User: The target is the lactose-specific IIa component of the PTS system from Clostridium thermobutyricum: MEEVILNLMAHSGEAKSYAMEAINASKNNRFEKSEYLLQKANEELAYAQLSQSTLMQNEKNDSSLKISLLSVQAQDQLMTSMFLIDVAKELISLYLKIN
The starting binder is an antibody Fv: VH: QVQLVQSGSELKKPGASVKVSCKASEYTFRGLILNWVKQAPGQGFEWMGWIIPSQGEPTYAQGFTGRFVFSLDTSVSTAYLQISSLKAEDTATYYCANQQEHALAYWGQGTTVTVSS VL: DVVMTQTPPSLPVNPGEPASISCRSSQSLLNDRGKIDLHWYLQKPGQSPQLLIYKVSNRASGVPDRFSGSGSGTDFTLKISWVEAEDVGVYFCSQRLTRQRTFGGGTKLEIK

Modelled complex:
């Protein structure tokens, strides 16, 4: 349980980090590097989503489980990482167009 | 642990289209990172790109950005590779593979597409 | 693209003897996170590939401990402590340093 939550948070954090690095690379006209970093962000997001699926399956199997503050924080990290990746895609597209 | 079952081999004429399917176990589909890989006869492998079922947007390798389309049908836990305007150079075995630890951990059995007149 | 060069292209070996396969990359595979995504696959005759070693030295599930991987930078090695008949096939290394995965040309391991 706790390991799954920690994995969810760790992969969400890496996804955010890669997304921000991808934006910075595009600001410096390194668009191939930016594309690679965005791919890495999406990979980390997929691993986080796998951890989320595991967490949701555990809650389904034990209907008496209460939502913990840590699990809510982990889900927030996942949602913010998804949003950041979407924004990163738009910003990178913008830098391509104005270059 | 994850099993990937691909559609059967196909014989096609130049200019035709083909759609290769890759069916995964239902319980793991959203957690997959499905890569497509080409192996021409007697040769090594070329990575074609991937599709992530939980995200839906495909990524194509350089050289596979035109006639090649990756798609999903999540209701049947199946990914597809469609190749349009088939050429003789498309003759190959095509694999779907699930990525784990950044490696291609589990591979389908392959689908051989033969393009001849 | 990162070019992966395997040697030897063919490796005949007696059963029970060791084997060593080399994989060399055109540039260092050490990424900005200090990790190396260098992997080894085996394609047995008439079969699809199977993962043997991931991230240089980690054995995939079900892979016997007679298989080991090592290396850093640009030079990587797959070792088989003693070869068995079931080890016959073509061995491939693969990397993901950039957006494009690339594969070595393969090493065909054969029993003498």
């Amino acid at each position: 349980m706790e390991e799954v939550i920690l994995n969810l948070m760790a992969h969400s954090g890496e996804a955010k980090s890669y997304a921000m690095e991808a934006i910075n690379a595009s600001k410096n006209n390194r668009f191939e590097k930016s594309e690679y970093l965005l791919q890495k962000a999406n990979e980390e997001l997929a691993y986080a989503q796998l951890s989320q699926s595991t967490l949701m399956q555990n809650e389904k199997n034990d209907s008496s489980l209460k939502i913990s503050l840590l699990s809510v924080q982990a889900q927030d990290q996942l949602m913010t990482s998804m949003f950041l990746i979407d924004v990163a895609k738009e910003l990178i597209s913008l830098y391509l167009k104005i270059n | 642990q994850v099993q990937l079952v691909q559609s059967g081999s196909e014989l096609k004429k130049p200019g035709a289209s083909v759609k290769v399917s890759c069916k995964a176990s239902e319980y793991t589909f959203r957690g997959l990172i499905l890569n497509w890989v080409k192996q021409a006869p007697g040769q090594g492998f070329e990575w074609m790109g991937w599709i992530i079922p939980s995200q839906g947007e495909p990524t194509y390798a350089q050289g596979f950005t035109g006639r090649f389309v990756f798609s999903l049908d999540t209701s049947v836990s199946t990914a597809y590779l469609q190749i349009s305007s088939l050429k003789a150079e498309d003759t190959a075995t095509y694999y779907c593979a699930n990525q784990q630890e950044h490696a291609l951990a589990y591979w389908g059995q392959g689908t051989t597409v033969t393009v001849s007149s | 693209d990162v070019v992966m060069t395997q040697t030897p292209p063919s490796l005949p070996v007696n059963p029970g003897e060791p084997a060593s396969i080399s994989c060399r990359s055109s540039q260092s595979l050490l990424n900005d996170r200090g990790k190396i995504d260098l992997h080894w696959y085996l394609q047995k005759p008439g079969q699809s590939p199977q993962l043997l070693i991931y991230k240089v030295s980690n054995r995939a599930s079900g892979v016997p401990d007679r298989f080991s991987g090592s290396g850093s930078g640009t030079d990587f090695t797959l070792k088989i402590s003693w070869v068995e008949a079931e080890d016959v096939g073509v061995y491939f290394c693969s990397q993901r340093l950039t957006r494009q995965r690339t594969f070595g040309g393969g090493t065909k391991l054969e029993i003498k």
Where does it sit?

Expert: It is modelled on a helical surface, with the heavy chain along target Q39 to Q49 and the light chain over E14 to E21 and K33 to E43. Every outcome here is computed from the interface of a predicted structure, and nothing is measured. Numbering is sequential along each chain, and residues without a chain label are the target's.

User: What happens with heavy-chain S54A+H102Y?

Expert: Heavy-chain S54, in CDR-H2, hydrogen-bonds to Q49. Heavy-chain H102, in CDR-H3, bonds to E43 and, through its backbone, to Y47. The variant is a large predicted gain and becomes the running best. The alanine rests against Q49. The tyrosine keeps the backbone bond, lies against E43, E44 and Y47, and hydrogen-bonds to E44. Its longer reach may explain the gain, which comes despite a lost salt bridge from light-chain D37 to K40, but the alanine could contribute too.

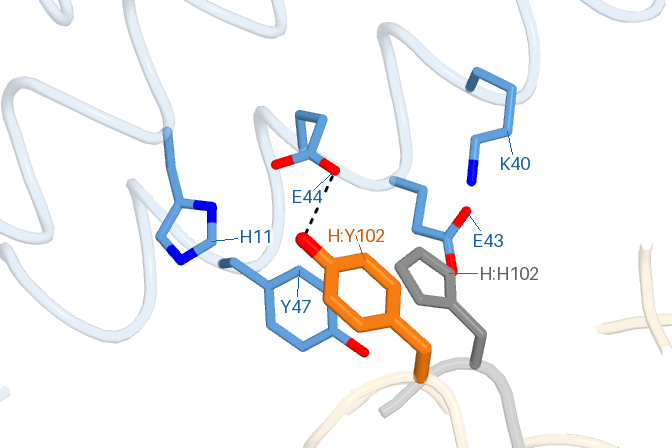
Heavy-chain H102Y, with the old side chain gray, the new one orange, and target residues including E43, E44 and Y47 blue. Dashes in these pictures mark polar contacts in a single prediction; only those that persist from model to model count as bonds in the text.

User: And heavy-chain T28E with light-chain R99Q?

Expert: Heavy-chain T28, in CDR-H1, touches S53. Light-chain R99, in CDR-L3, forms salt bridges with E32 and E35 and lies along Y36 and Q39. This comes out far behind the running best in the prediction. The glutamate still meets S53, but the glutamine only grazes Y36 and Q39. Removing a positive charge beside two acidic residues is a likely cost.

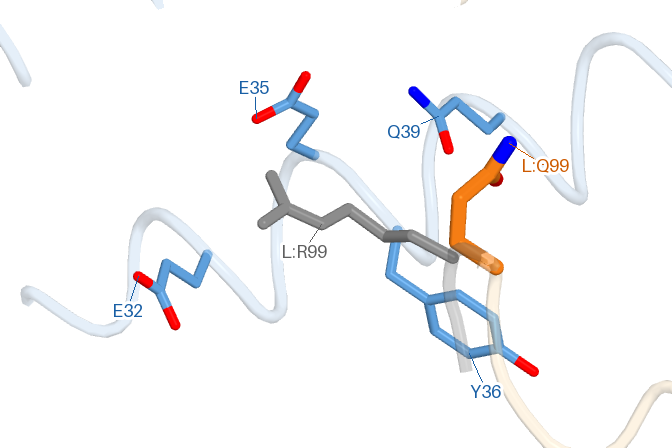
Light-chain R99Q with target E32, E35, Y36 and Q39.

User: What about heavy-chain G31L+Y102H?

Expert: Heavy-chain G31, in CDR-H1, hardly reaches L50, while heavy-chain Y102 spans E43, E44 and Y47. The result is a large predicted loss. The leucine adds contact with L50 and S53, but the histidine gives up E44, and heavy-chain Q55 loses its bond to Q49. The added packing apparently cannot make up for these.

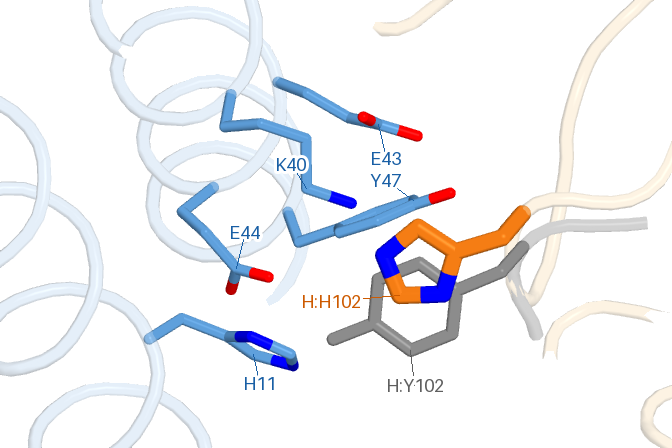
Heavy-chain Y102H beside target E43, E44 and Y47.

User: How does heavy-chain T28P+E101N fare?

Expert: Heavy-chain T28 sits against S53, and heavy-chain E101, in CDR-H3, brushes Y47. The variant comes out ahead in the prediction and is the new running best. Both new residues make the same contacts as the old, so contacts do not explain it. Proline might steady its loop, or dropping a negative charge might suit this acidic site.

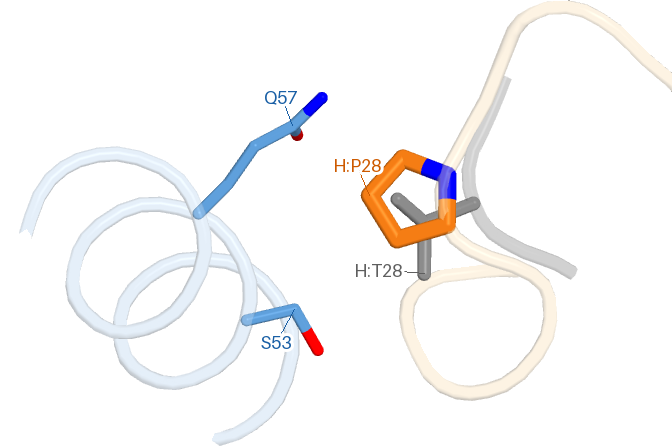
Heavy-chain T28P near target S53 and Q57.

User: What does heavy-chain P28Y+E57Q+Q99V do?

Expert: Heavy-chain P28 touches S53, heavy-chain E57 in CDR-H2 has no lasting contact, and heavy-chain Q99 in CDR-H3 hydrogen-bonds to E43 and Y47. The predicted loss is large. The binder cannot be placed reliably, so there are no new contacts to read. Valine's side chain cannot make glutamine's hydrogen bonds, which is one possible cause.

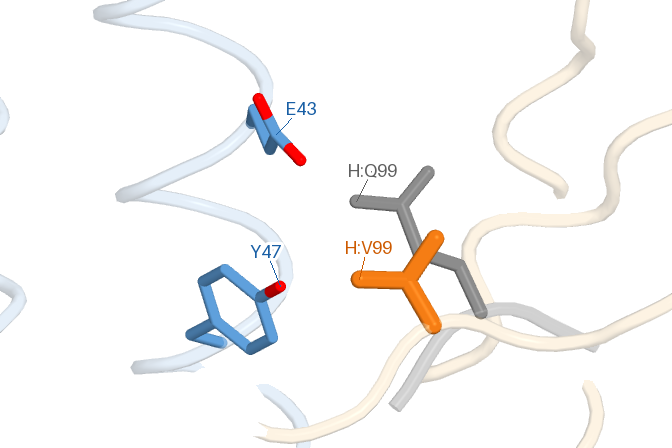
Heavy-chain Q99V with target E43 and Y47.

User: And heavy-chain P28L+Y102H with light-chain T98D?

Expert: Heavy-chain P28 meets S53, heavy-chain Y102 bonds to E44, and light-chain T98, in CDR-L3, skims Y36. This falls far behind in the prediction. The leucine only brushes L50, the aspartate stays marginal at Y36, and the histidine bonds to E43 while leaving E44. Losing E44 is again a plausible cost, mixed here with losing S53.

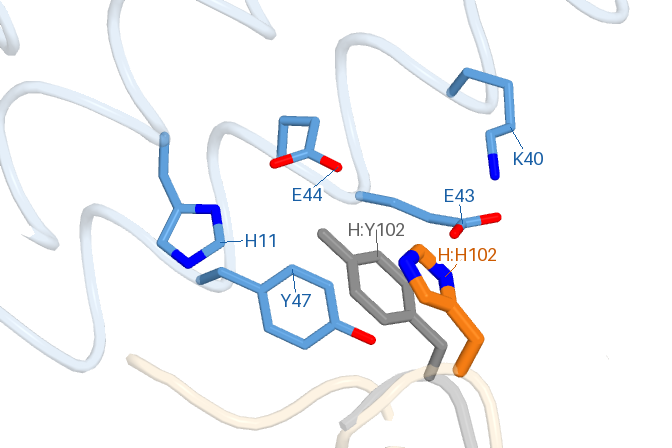
Heavy-chain Y102H among target K40, E43, E44 and Y47.

User: What about heavy-chain Y102F with light-chain L97Y?

Expert: Heavy-chain Y102 offers its hydroxyl to E44, and light-chain L97, in CDR-L3, bonds to Y36 through its backbone. A large predicted loss follows. The new light-chain tyrosine keeps that backbone bond. The phenylalanine lies against K40, E43 and Y47 but misses E44, and heavy-chain Q99 loses its bond to Y47. This suggests that an aromatic ring needs the hydroxyl here, though the light-chain replacement may also cost something.

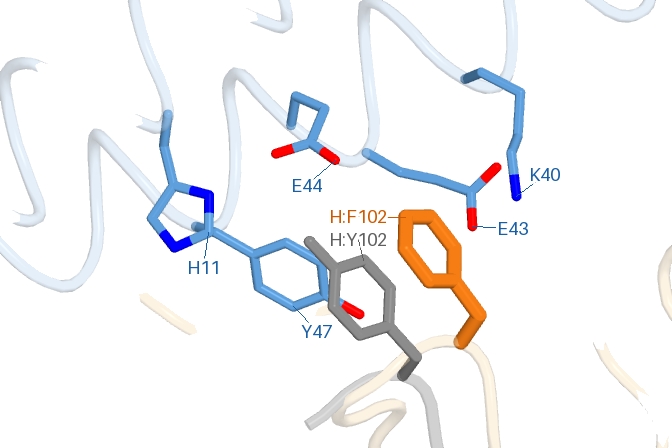
Heavy-chain Y102F with target K40, E43, E44 and Y47.

User: How about heavy-chain P28Y with light-chain R33V+R99H?

Expert: Heavy-chain P28 rests on S53. Light-chain R33, in CDR-L1, pairs with E14 and E21, bonds to S17 and lies on Y18, while light-chain R99 pairs with E32 and E35. The variant comes out behind in the prediction. The binder shifts, with the tyrosine on L50 and T54, the valine keeping only Y18, and the histidine grazing Q39. The vanished salt bridges probably matter.

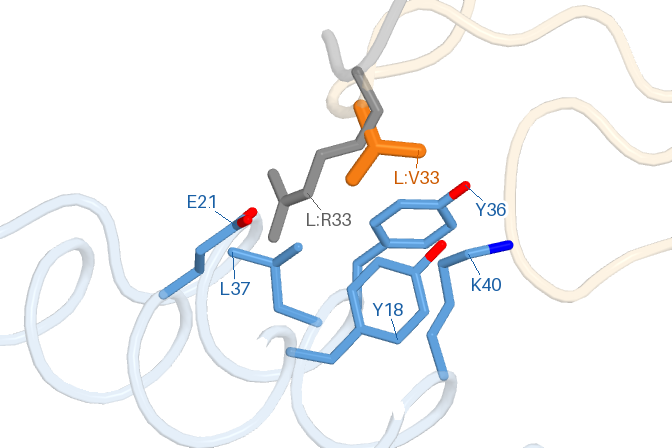
Light-chain R33V near target Y18, E21 and Y36, with the old binder laid onto the new pose.

User: And heavy-chain E57K with light-chain R96Y+L97H?

Expert: Heavy-chain E57 has no stable partner. Light-chain R96, in CDR-L3, bonds to Q39 and pairs with E43, but sits near the positive K40. Light-chain L97 has its backbone bond to Y36. This is a predicted gain, and all three replacements enter the running best. The tyrosine hydrogen-bonds to Q39 and E43, the histidine skims Y36, and the lysine stays free. Heavy-chain W50 also gains a bond to E43. Tyrosine may help by engaging the same partners without repelling K40, although its share cannot be separated.

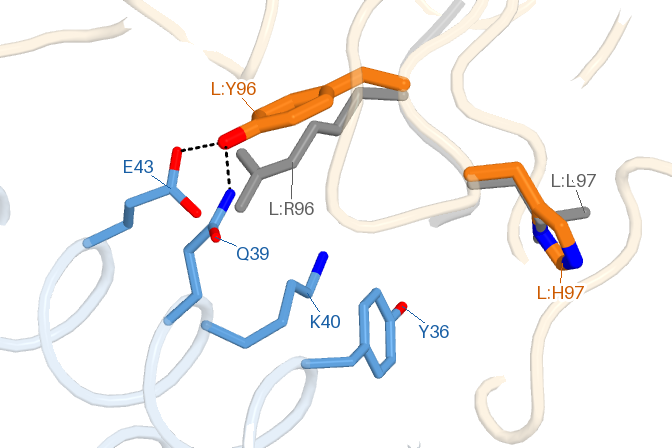
Light-chain R96Y+L97H with target Y36, Q39, K40 and E43.

User: What happens with light-chain R33H+R99F?

Expert: Light-chain R33 forms salt bridges with E14 and E21, and light-chain R99 with E35. The prediction puts this far behind. The histidine hydrogen-bonds to E14 and E21 and keeps Y18, while the phenylalanine touches Y36 and Q39 but leaves E35. Largely neutral side chains seem to be poor substitutes at these acidic patches.

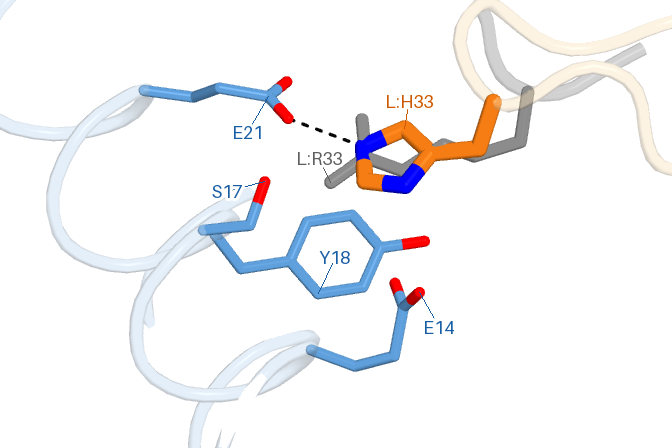
Light-chain R33H with target E14, S17, Y18 and E21.

User: What about heavy-chain Q55T+Y102L with light-chain H97V?

Expert: Heavy-chain Q55, in CDR-H2, bonds to Q49 and the N42 backbone and touches L45. Heavy-chain Y102 covers K40, E43, E44 and Y47, and light-chain H97 brushes Y36. It is a large predicted loss, with no dependable placement of the binder. Both heavy-chain replacements shorten hydrogen-bonding side chains, which could leave their partners out of reach.

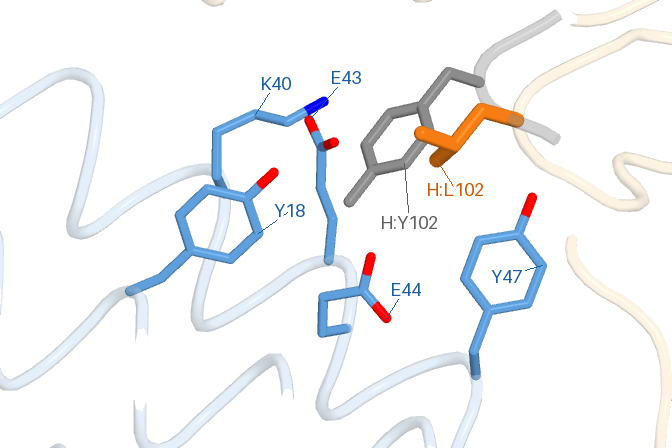
Heavy-chain Y102L with target K40, E43, E44 and Y47.

User: And light-chain D37Y+Y96R?

Expert: In the running best, light-chain D37, in CDR-L1, pairs with K40, and light-chain Y96 bonds to Q39 and E43. The variant lands far behind in the prediction. The new tyrosine scarcely meets K40. The arginine forms a salt bridge with E43, but heavy-chain W50 loses its bond there. Removing a negative charge and adding a positive one near K40 is probably unfavorable.

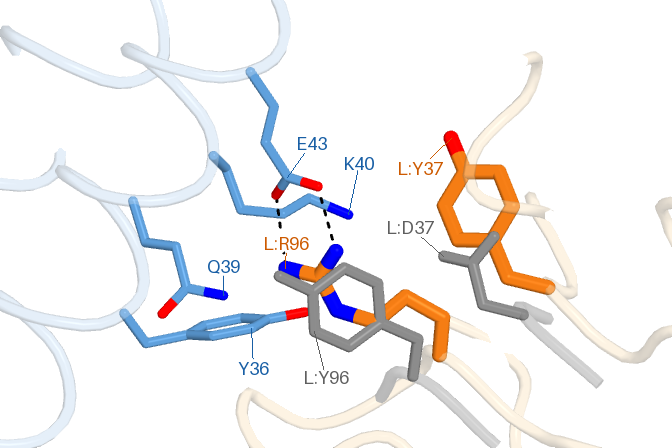
Light-chain D37Y+Y96R around target Q39, K40 and E43.

User: How does heavy-chain P28T+Q100E do?

Expert: Heavy-chain P28 now lies on L50 and S53, and heavy-chain Q100, in CDR-H3, grazes Y47. The outcome is a predicted loss. The threonine holds no steady contact, neighboring heavy-chain Y27 leaves L50, and the glutamate remains marginal at Y47. Proline may help position CDR-H1, though the added negative charge could also be responsible.

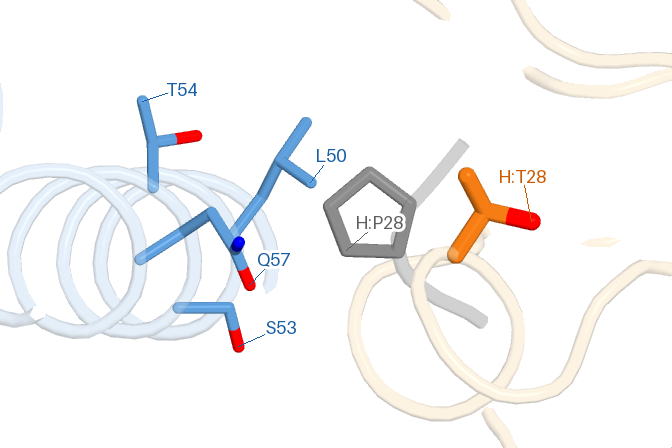
Heavy-chain P28T near target L50, S53, T54 and Q57.

User: What about heavy-chain Y27K with light-chain D37P?

Expert: Heavy-chain Y27, in CDR-H1, rests on L50, and light-chain D37 pairs with K40. This comes out behind in the prediction. Neither new residue keeps a stable contact, and the bond from heavy-chain W50 to E43 disappears. Proline cannot balance K40's charge and may distort CDR-L1.

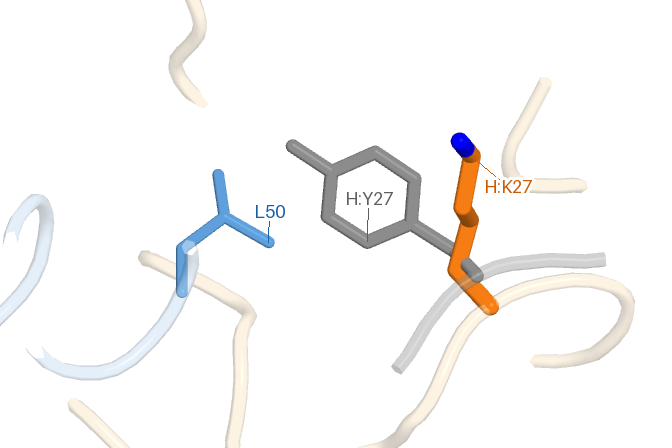
Heavy-chain Y27K with target L50.

User: How does heavy-chain Y102H with light-chain Y96R+H97L fare?

Expert: Heavy-chain Y102 bonds to E44, light-chain Y96 bonds to Q39 and E43, and light-chain H97 skims Y36. Restoring these three starting residues brings a large predicted loss. The histidine bonds to K40 and E43 but misses E44, the arginine bonds to Q39 and pairs with E43, and the leucine only brushes Y36. Heavy-chain W50 loses its bond to E43, and heavy-chain Q99 its bond to Y47. The tyrosines may support their neighbors' hydrogen bonds as well as making their own.

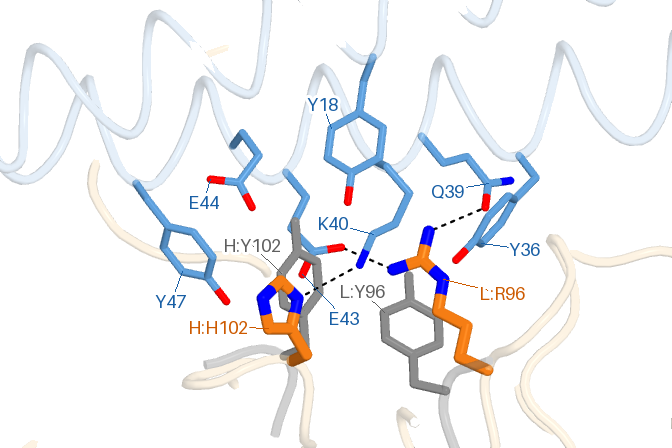
Heavy-chain Y102H and light-chain Y96R with target Q39, K40, E43, E44 and Y47.

User: What does heavy-chain W50P+I52Y do?

Expert: Both sit in CDR-H2, where heavy-chain W50 lies against Q39 and E43 and bonds to the latter, and heavy-chain I52 rests on A46. The variant comes out far behind in the prediction. The proline has no lasting contact, and the tyrosine leaves A46 to bond with E43. That bond apparently cannot make up for the missing tryptophan ring and the lost A46 contact, and proline may also strain the backbone.

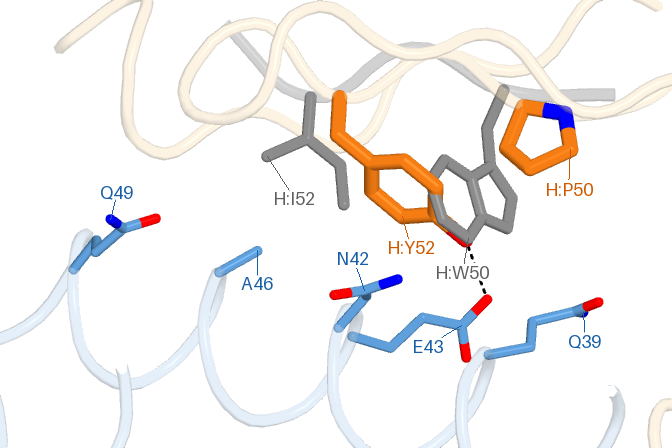
Heavy-chain W50P+I52Y with target Q39, N42, E43 and A46.

User: And heavy-chain Y27L with light-chain R99K?

Expert: Heavy-chain Y27 touches L50. Light-chain R99 pairs with E35, lies along Y36 and Q39, and bonds to Q39 through its backbone. The prediction is about level, so the running best stays. The lysine reproduces the arginine's contacts, while the leucine lets go of L50. Unless the effects cancel, either positive side chain serves and this L50 contact is dispensable.

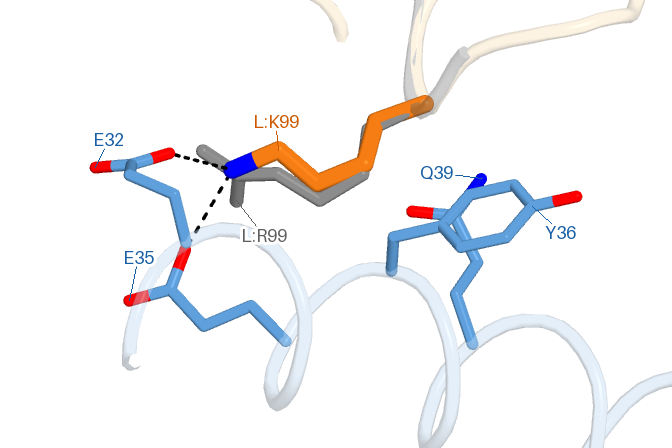
Light-chain R99K with target E32, E35, Y36 and Q39.

User: What about heavy-chain W50F with light-chain Y96W+R99G?

Expert: Heavy-chain W50 bonds to E43, light-chain Y96 bonds to Q39 and E43, and light-chain R99 pairs with E35. The result is a large predicted loss. Both new rings lie against Q39 and E43, but the phenylalanine makes no hydrogen bond and the tryptophan bonds only to E43. The glycine leaves E35 and hardly meets Y36 and Q39. Aromatic packing probably cannot offset the missing hydrogen bonds and salt bridge.

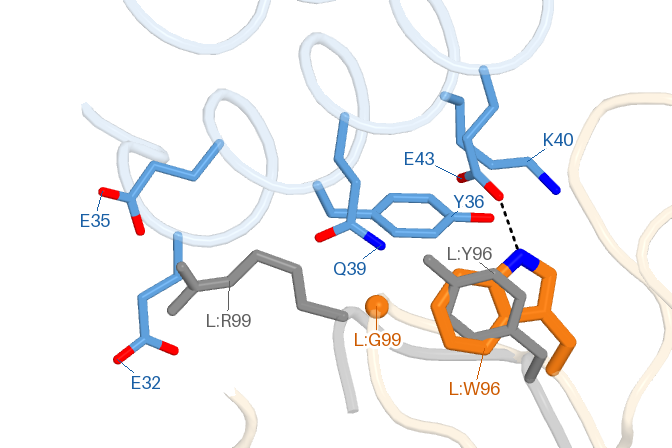
Light-chain Y96W+R99G with target E35, Y36, Q39 and E43.

User: Which design is best overall?

Expert: It carries heavy-chain T28P+S54A+E57K+E101N+H102Y and light-chain R96Y+L97H. It comes out far ahead of the start in the prediction, with a confidently modelled interface. Its sequence is: VH: QVQLVQSGSELKKPGASVKVSCKASEYPFRGLILNWVKQAPGQGFEWMGWIIPAQGKPTYAQGFTGRFVFSLDTSVSTAYLQISSLKAEDTATYYCANQQNYALAYWGQGTTVTVSS VL: DVVMTQTPPSLPVNPGEPASISCRSSQSLLNDRGKIDLHWYLQKPGQSPQLLIYKVSNRASGVPDRFSGSGSGTDFTLKISWVEAEDVGVYFCSQYHTRQRTFGGGTKLEIK

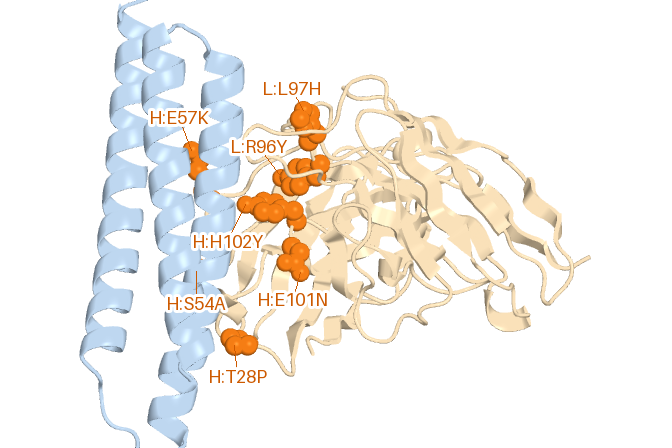
The whole final complex, with the target pale blue, the binder pale orange, and side chains that differ from the start as orange spheres.

User: What does this target want from a binder?

Expert: At the center, the predictions favor aromatic side chains that also donate hydrogen bonds: heavy-chain Y102 reaching E44, heavy-chain W50 on E43, and light-chain Y96 between Q39 and E43. Around them, the favored design keeps heavy-chain Q55 and Q99 bonding along the helix, heavy-chain I33 and I52 against A46, and heavy-chain P28 on L50 and S53.

On the light chain, the predictions favor complementary charges: light-chain R33 for E14 and E21, light-chain D37 for K40, and arginine or lysine at light-chain position 99 for E35. They disfavor variants that remove those charges, return arginine to light-chain position 96 near K40, replace heavy-chain W50 with proline or phenylalanine, or put histidine, phenylalanine or leucine at heavy-chain position 102. Every variant combines replacements, so each preference at a single position remains an inference.